The target is the ribonuclease P protein component from Candidatus Borkfalkia.

Target sequence: MYTRLKKNNEFQRLFTRGKKCFSPALIILYMPSDRMRLGVCVSKKHGKSVRRNRIKRLLREAFRRECPLFPRGYSVILIPKQAEEYSLSAFEKSLHSAMTREGLLK

Starting antibody Fv, with heavy (HC) and light (LC) chains each numbered sequentially: VH: EVQLQQSGAELARPGASVKLSCKASGYTFTSYKMQWVKQRPGQGLEWIGAINPKSGSTRYIQNFKGKATLTADKSSSTAYMQLSSLASEDSAVYYCARGPNIDTGDLGDYWGQGTSVTVSS VL: DIVMTQSPASLSMAIGEKVTIRCITSTDILANLNWYQQKPGEPPKLLISEYSFHAPGVPSRFSSSGYGTDFVFTIENMLSEDVADYYCLQTEDYPYTFGGGTKLEIK

The two are predicted to dock like this:
């Protein structure tokens, strides 16, 4: 399980001090934490409110599925790359491959 | 090598129209949006609008709606901006700039050298 | 439209000094801020893109920080080649908007 990042200073800390990595569908920022925490950054250029809310739900579900694979807590920000279509499988695969490359999964 | 070659300087009278061109090479023209930026002498940068050359869809800042018309020709890999009803405040350098990749959102910033437009009474 | 307030409008610095330029936005833009350098007679050049990534070939002495509405661009150890105009650009929402610019000179 994870808790959500909500406050601006939590996001600022990750953008200032977090490690950044790329994957096919996502830009990912992360740093060690006492528990799993998730922030999502979906800007207005990704679409209207309904589309943005769908993207946020997909990102949160992809992260929820990957959470058990982490051996320790991390704070993570997920930023979707612009695309015509978004899917849970694409986000989940991008997240998994990136975190594996970074050495963060078991 | 990515290049954006802009058309030459324009001298126009008030009320006229000009059509500026921006020829792209070194990349797949339809994979990236094309943006246009205005800079009056001694002043800052002003974003005008963008075109998706694959679909032809456009976006404009409010001040340039009706003033600027963006088009793209896939066969020649050339983007165009037509400025209509020219006035003295339209005298500026106009840049084309490659925007983000349409499919991935990745930035790949490249700019043309600018086209000077002078509107004289 | 998102209003960008960039300060200072001009700045004179000695070689080796730290340059600080600020950009404040009228609404939350997350980290969708970019920094451009423009030398006389040249088009603008991207230095720092959204989420504080360096453009290819940009020295590490250039950096950006901030989130939300308050952003800072920094040049560590000013060099003579850094004399230029600098602009922030928000890319959170259309229309995109530039800051007013900062003219950087050698003292």
């Amino acid at each position: 399980m994870y808790t959500r990042l909500k406050k601006n200073n939590e996001f600022q800390r990750l953008f200032t001090r977090g490690k950044k990595c790329f994957s096919p569908a996502l830009i990912i920022l992360y740093m060690p934490s006492d528990r799993m925490r998730l922030g999502v950054c979906v800007s207005k250029k990704h679409g209207k409110s309904v589309r943005r809310n769908r993207i946020k739900r997909l990102l949160r579900e992809a992260f929820r599925r990957e959470c058990p694979l982490f051996p320790r807590g991390y704070s993570v920000i997920l930023i979707p790359k612009q695309a015509e279509e978004y899917s849970l499988s694409a986000f989940e695969k991008s997240l998994h491959s990136a975190m594996t490359r970074e050495g963060l999964l078991k | 090598e990515v290049q954006l070659q802009q058309s030459g300087a324009e001298l126009a009278r008030p009320g006229a129209s000009v059509k500026l061109s921006c020829k792209a090479s070194g990349y797949t023209f339809t994979s990236y949006k094309m943006q246009w930026v205005k800079q009056r002498p001694g002043q800052g940068l002003e974003w005008i609008g963008a075109i998706n050359p694959k679909s032809g869809s456009t976006r404009y800042i409010q001040n340039f709606k009706g003033k600027a018309t963006l088009t793209a020709d896939k066969s020649s890999s050339t983007a165009y901006m037509q400025l209509s009803s020219l006035a003295s405040e339209d005298s500026a350098v106009y840049y084309c700039a490659r925007g983000p990749n349409i499919d991935t959102g990745d930035l790949g910033d490249y700019w043309g050298q600018g086209t000077s437009v002078t509107v004289s009474s | 439209d998102i209003v960008m307030t960039q300060s200072p409008a001009s700045l004179s610095m000695a070689i080796g000094e730290k340059v600080t330029i600020r950009c404040i936005t009228s609404t939350d833009i997350l980290a969708n801020l970019n920094w451009y350098q423009q030398k006389p007679g040249e088009p603008p050049k991207l230095l720092i893109s959204e989420y504080s990534f360096h453009a290819p070939g940009v020295p590490s002495r250039f950096s950006s920080s901030g989130y939300g509405t308050d952003f800072v661009f920094t040049i560590e150890n000013m060099l003579s080649e850094d004399v230029a105009d600098y602009y922030c650009l928000q890319t959170e929402d259309y229309p995109y908007t530039f800051g007013g610019g900062t003219k950087l000179e050698i003292k």

All structures and changes in binding described here are computed, not measured in a laboratory.

The first mutant combines LC Tyr51Trp, Glu92Tyr and Asp93Tyr. In CDR-L2, Tyr51 rests against target Phe15 and Ile79 and makes a backbone hydrogen bond to Lys20. In CDR-L3, Glu92 and Asp93 lie along the target's Ser43 to Lys45 stretch. It seems that these mutations, placed in the starting design, are highly unfavorable to predicted binding. No reliable binding pose emerges. Bulky rings may fit poorly where acids faced lysines, but the blame cannot be divided, and the starting design remains the incumbent, the best so far.

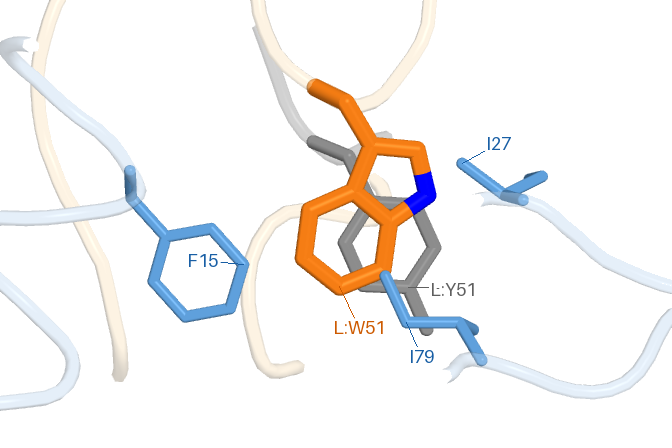
LC Tyr51Trp beside target Phe15, Ile27 and Ile79, with the old side chain in gray, the new one in orange and target residues in blue. Only one of the repeated predictions is pictured each time, with dashes for its possible hydrogen bonds; the text goes by what most predictions agree on, which may be fewer bonds.

LC Glu50Pro replaces a CDR-L2 residue that forms a salt bridge with target Lys45. The prediction for this mutation is improved binding, and it becomes the incumbent. Pro50 makes no lasting target contact. Elsewhere, LC Asp93 gains a salt bridge to target Lys44, LC Glu92 a hydrogen bond to Ser43, and LC Tyr67 contact with Cys41. HC Asp106 loses its salt bridge to target Lys81, and LC Glu92 its backbone bond to Lys45. Proline restricts the backbone, so it may help by shaping the loop.

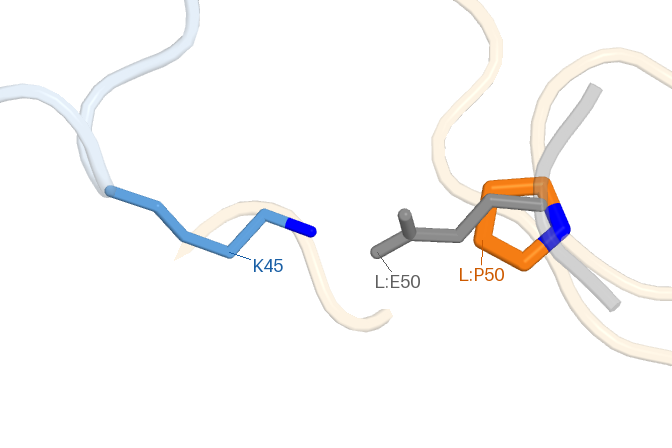
LC Glu50Pro with target Lys45.

LC Ser52Ala alters a CDR-L2 residue with a backbone hydrogen bond to target Lys20. Its predicted effect on binding is neutral, and the incumbent stays. Ala52 keeps the same bond, which suggests that the serine hydroxyl contributes little.

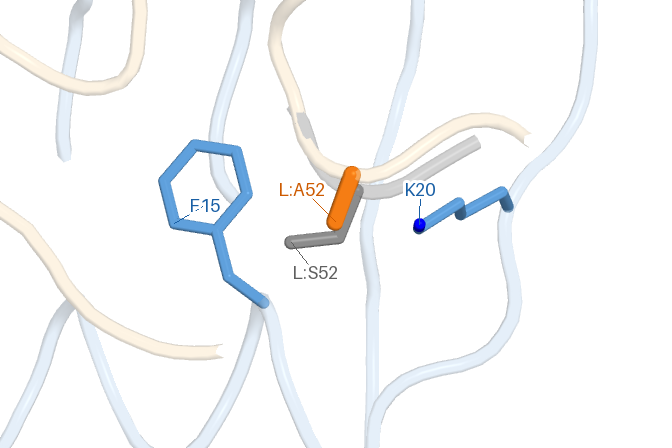
LC Ser52Ala near target Phe15 and Lys20.

LC Leu30Phe enlarges a CDR-L1 side chain nestled against target Cys41 and Ser43. In the incumbent, this mutation appears unfavorable to predicted binding and is dropped. Phe30 reaches Ser43 but not Cys41. Although LC Asn32 gains contact with target Lys45, LC Thr91 loses its backbone bond to that lysine, and LC Glu92 its packing against Ser43 and Lys44. The rigid ring probably fits less well than leucine and disturbs neighboring CDR-L3.

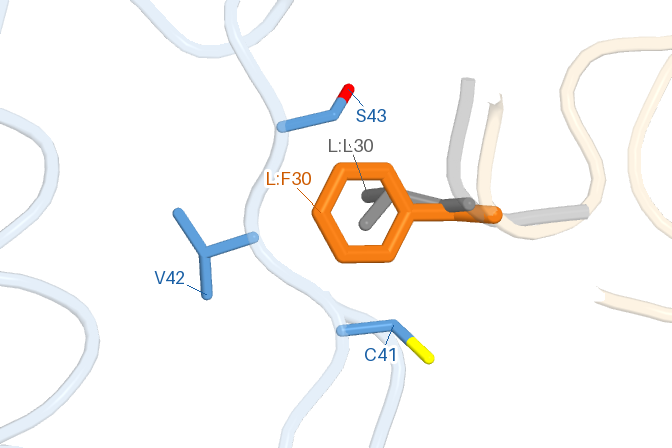
LC Leu30Phe beside target Cys41, Val42 and Ser43.

HC Ile102Leu changes a CDR-H3 residue with no consistent target contact. The computed result is essentially unaltered binding, so the incumbent stands. Leu102 also stays clear of the target, which likely explains why swapping isomers matters so little.

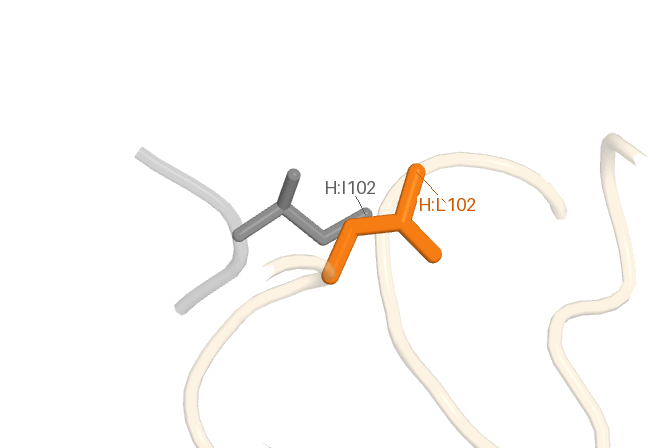
HC Ile102Leu, with no target residue close enough to be drawn.

The next mutant carries LC Phe53Arg, Thr91Glu and Glu92Met. Phe53 lies against target Lys20, Phe22 and Ile27, and Thr91 makes a backbone bond to Lys45. Glu92 contacts Ser43 and Lys44, hydrogen bonding to the former and to the backbone of the latter. The predicted effect is severely detrimental, and the set is discarded. There is no dependable pose to inspect. Placing a charge on a hydrophobic patch and removing a hydrogen-bond acceptor are both plausible causes, which this mutant cannot separate.

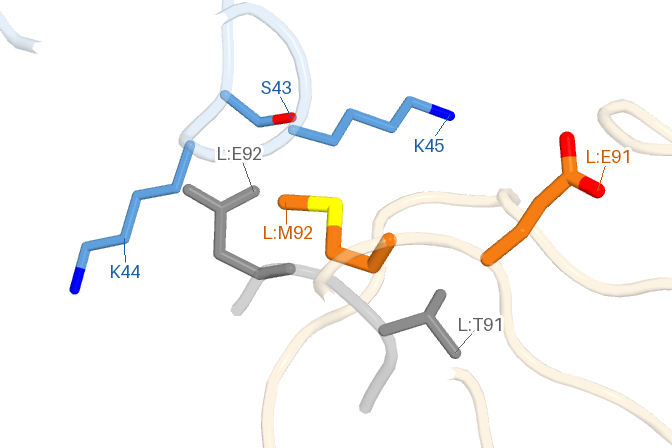
LC Glu92Met and Thr91Glu beside target Ser43, Lys44 and Lys45.

LC Asn32Leu replaces a CDR-L1 residue that only grazes target Ser43 and Lys45. It seems inconsequential for predicted binding and is not kept. Leu32 settles against Ser43, while LC Glu92 loses its hydrogen bond to that serine. The gain and loss may cancel, or neither may matter much.

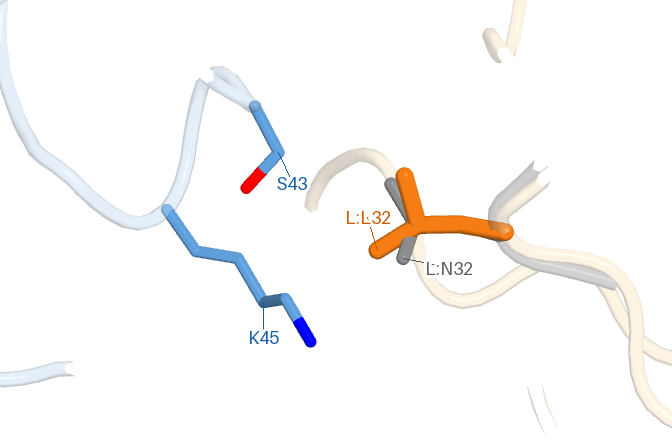
LC Asn32Leu near target Ser43 and Lys45.

LC Asp93Gly removes the side chain that lies against target Lys44 and forms a salt bridge with it. The prediction is impaired binding, so Asp93 stays. Gly93 has no persistent target contact, and HC Asp103 now sits near the like-charged target Glu84. Losing an acid matched to the lysine is the simplest explanation, though glycine may also loosen the loop.

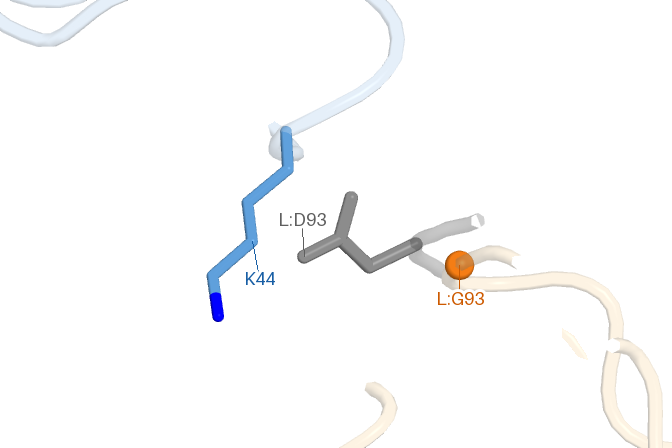
LC Asp93Gly with target Lys44.

LC Asn32Ser shortens the asparagine at the fringe of target Ser43 and Lys45. The computed effect on binding is neutral, leaving the incumbent in place. Ser32 just brushes Ser43. HC Asp103 again approaches target Glu84, so that proximity alone probably does not explain the loss with LC Asp93Gly.

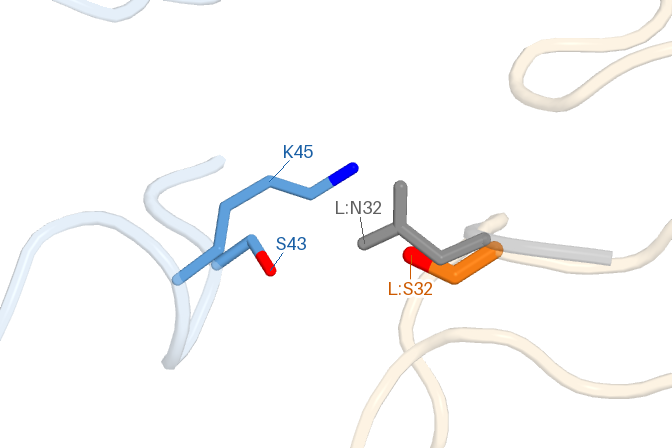
LC Asn32Ser near target Ser43 and Lys45.

HC Gly105Asn comes together with LC Asn32Thr and Tyr51Gly. Gly105, in CDR-H3, skims target Gln82, Asn32 lightly touches Ser43 and Lys45, and Tyr51 packs against Phe15, Cys41 and Ile79. This combination appears unfavorable to predicted binding and is set aside. Asn105 reaches target Lys45 and Thr32 grazes Ser43, while Gly51 offers only a backbone bond to Lys20. Stripping a ring from a hydrophobic surface is a likely cost, although the other mutations may contribute.

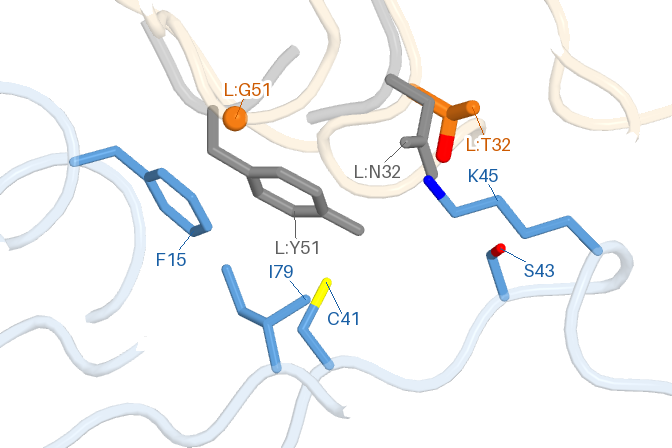
LC Tyr51Gly and Asn32Thr among target Phe15, Cys41, Ser43, Lys45 and Ile79.

Another mutant joins HC Gly105Arg with LC Leu30Ala and Glu92Arg. Gly105 is marginally in touch with target Gln82, Leu30 covers Cys41 and Ser43, and Glu92 bonds to Ser43 and the Lys44 backbone. The computed outcome is greatly impaired binding, and the incumbent holds. No trustworthy pose is found. The arginines may be repelled by this lysine-rich surface, and alanine offers less packing than leucine, but no cause is isolated.

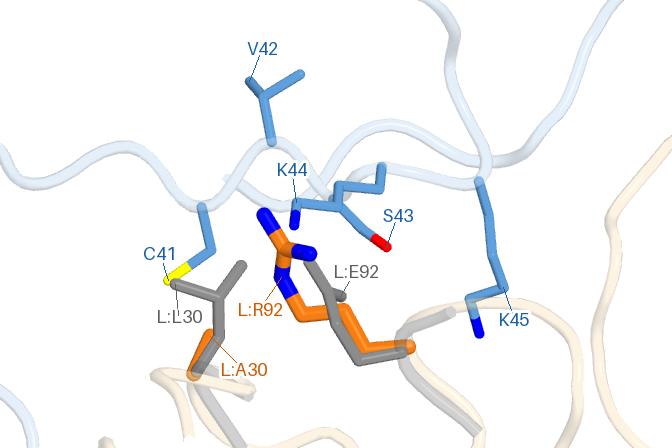
LC Glu92Arg and Leu30Ala, overlaid on the incumbent's pose, beside target Cys41, Val42, Ser43, Lys44 and Lys45.

LC Glu92Met is now tested alone, replacing the acid that contacts and hydrogen bonds with target Ser43 and Lys44. Its predicted effect is severely detrimental, and Glu92 is retained. The mutant has no credible pose. Methionine is similar in size but lacks the carboxylate, so charge and hydrogen bonding seem to be what matters. This mutation could by itself account for the result of the earlier triple mutant containing it, and the other replacements of Glu92 fit the same reading.

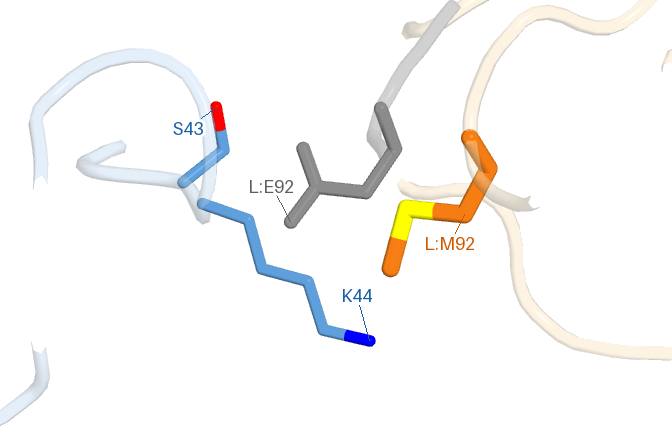
LC Glu92Met beside target Ser43 and Lys44.

HC Gly99Leu is combined with LC Tyr51Phe and Ser52Ile. Gly99, in CDR-H3, has no regular target contact, Tyr51 lies on target Phe15, Cys41 and Ile79, and Ser52 makes its backbone bond to Lys20. Together the mutations seem favorable to predicted binding, and all three pass into the new incumbent. Leu99 stays off the target, Phe51 meets Ile27, and Ile52 grazes Lys20. HC Ile102 now reaches target Ile27 and Lys81, and HC Leu107 reaches Phe22. Lost are the contacts of LC Leu30 and the hydrogen bond of LC Glu92 with target Ser43, along with the LC Asp93 salt bridge. Added hydrophobic packing may outweigh these losses, though no single mutation can be credited.

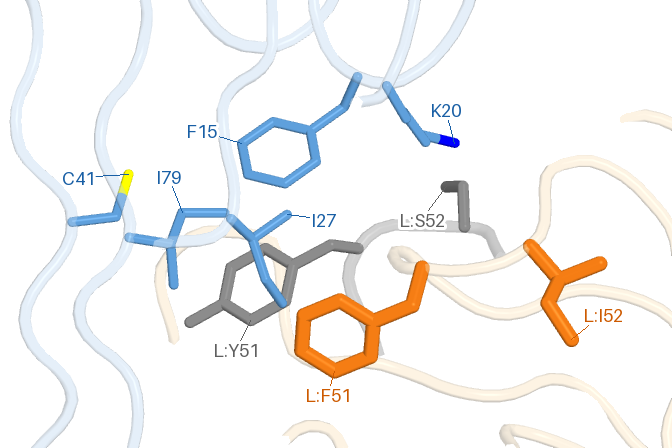
LC Tyr51Phe and Ser52Ile among target Phe15, Lys20, Ile27, Cys41 and Ile79.

The following mutant has LC Leu30Gly, Ile52Gly and Tyr96Arg. Leu30 contacts target Cys41, Ile52 brushes Lys20, and Tyr96, in CDR-L3, packs against Lys45 and hydrogen bonds to it. The prediction is greatly impaired binding, so none is adopted. The pose shifts, Gly30 and Arg96 lose touch with the target, and Gly52 makes a backbone bond to Lys20. HC Asp103 gains a backbone bond to target Lys81, but HC Ile102 leaves that lysine and HC Leu107 leaves Phe22. Lost packing and a positive charge facing Lys45 may both contribute.

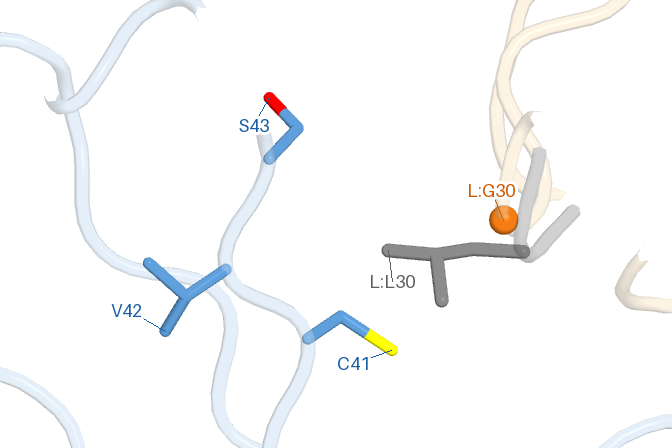
LC Leu30Gly beside target Cys41, Val42 and Ser43.

LC Asn32Thr is tried on its own, where Asn32 now only skims target Ser43. The predicted effect is detrimental, and the incumbent is unchanged. Thr32 makes no stable contact. LC Phe51 trades target Ile27 for Phe15, and LC Ile52 gains Phe15 and a backbone bond to Lys20, while HC Ile102 and Leu107 lose Lys81 and Phe22. These contacts do not clearly explain the decline. Since leucine and serine were tolerated earlier, threonine's branching next to the backbone, or the changed background, may be responsible.

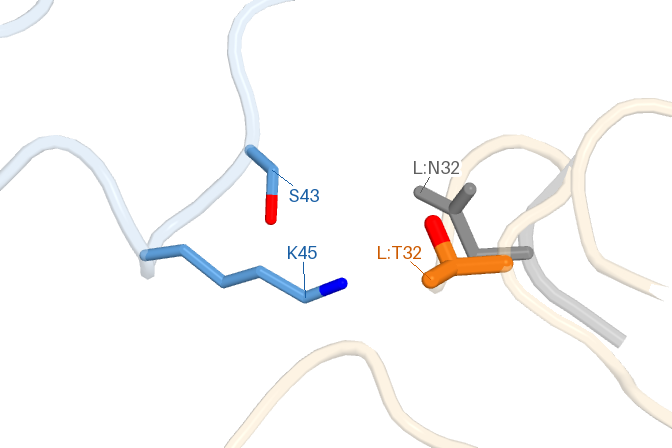
LC Asn32Thr near target Ser43 and Lys45.

HC Gly108Ser adds a small side chain at a CDR-H3 position with no sustained target contact. It appears favorable to predicted binding and is carried forward. Ser108 does not engage the target either, but HC Asp103 gains hydrogen bonds involving the backbone at target Lys81 and Gln82, and LC Phe51 contacts Phe15. HC Ile102 and Leu107 give up their packing. Serine may restrain the loop in a useful shape, although similar shifts occur in poorer mutants, so the reason is uncertain.

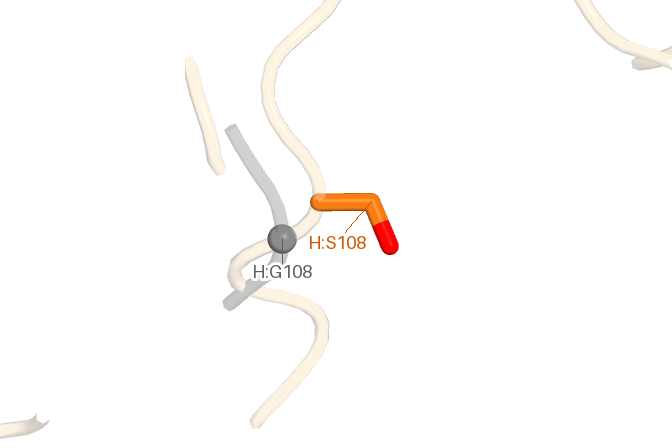
HC Gly108Ser, with no target residue near enough to be drawn.

This mutant is the best overall, with a confidently modelled interface and far better predicted binding than the starting design. It carries HC Gly99Leu and Gly108Ser, and LC Glu50Pro, Tyr51Phe and Ser52Ile.

Final sequence: VH: EVQLQQSGAELARPGASVKLSCKASGYTFTSYKMQWVKQRPGQGLEWIGAINPKSGSTRYIQNFKGKATLTADKSSSTAYMQLSSLASEDSAVYYCARLPNIDTGDLSDYWGQGTSVTVSS VL: DIVMTQSPASLSMAIGEKVTIRCITSTDILANLNWYQQKPGEPPKLLISPFIFHAPGVPSRFSSSGYGTDFVFTIENMLSEDVADYYCLQTEDYPYTFGGGTKLEIK

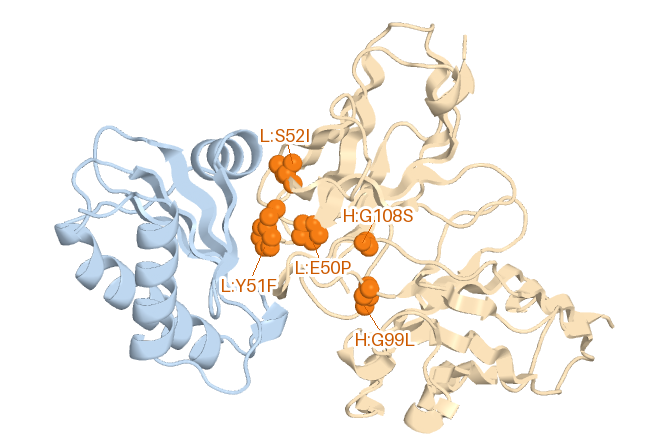
The whole final complex, with the target in pale blue, the binder in pale orange and side chains that differ from the start as orange spheres.

The predictions favor a binder that meets the target's Ser43 to Lys45 stretch with acids and hydrogen-bond partners. LC Glu92 has the strongest support, followed by LC Asp93, while LC Thr91, Tyr94 and Tyr96 surround target Lys45. The target's hydrophobic surface suits nonpolar and aromatic side chains: leucine at LC 30 against Cys41, phenylalanine at LC 51 against Phe15 and Ile79, isoleucine at LC 52 against Phe15, and phenylalanine at LC 53 against Phe22. Framework LC Tyr67 covers target Asn8, Phe11, Phe15 and Cys41, and HC Asp103 holds Lys81 and Gln82, though neither was mutated. Proline at LC 50 and serine at HC 108 are favored without steady target contact, probably for loop shape.

The predictions argue against replacing the acids at LC 92 and 93, or putting phenylalanine at LC 30 or threonine at LC 32. With less certainty, because these mutations came only in combinations, they also discourage arginine near the target's lysines and cutting the hydrophobic contact residues down to glycine or alanine.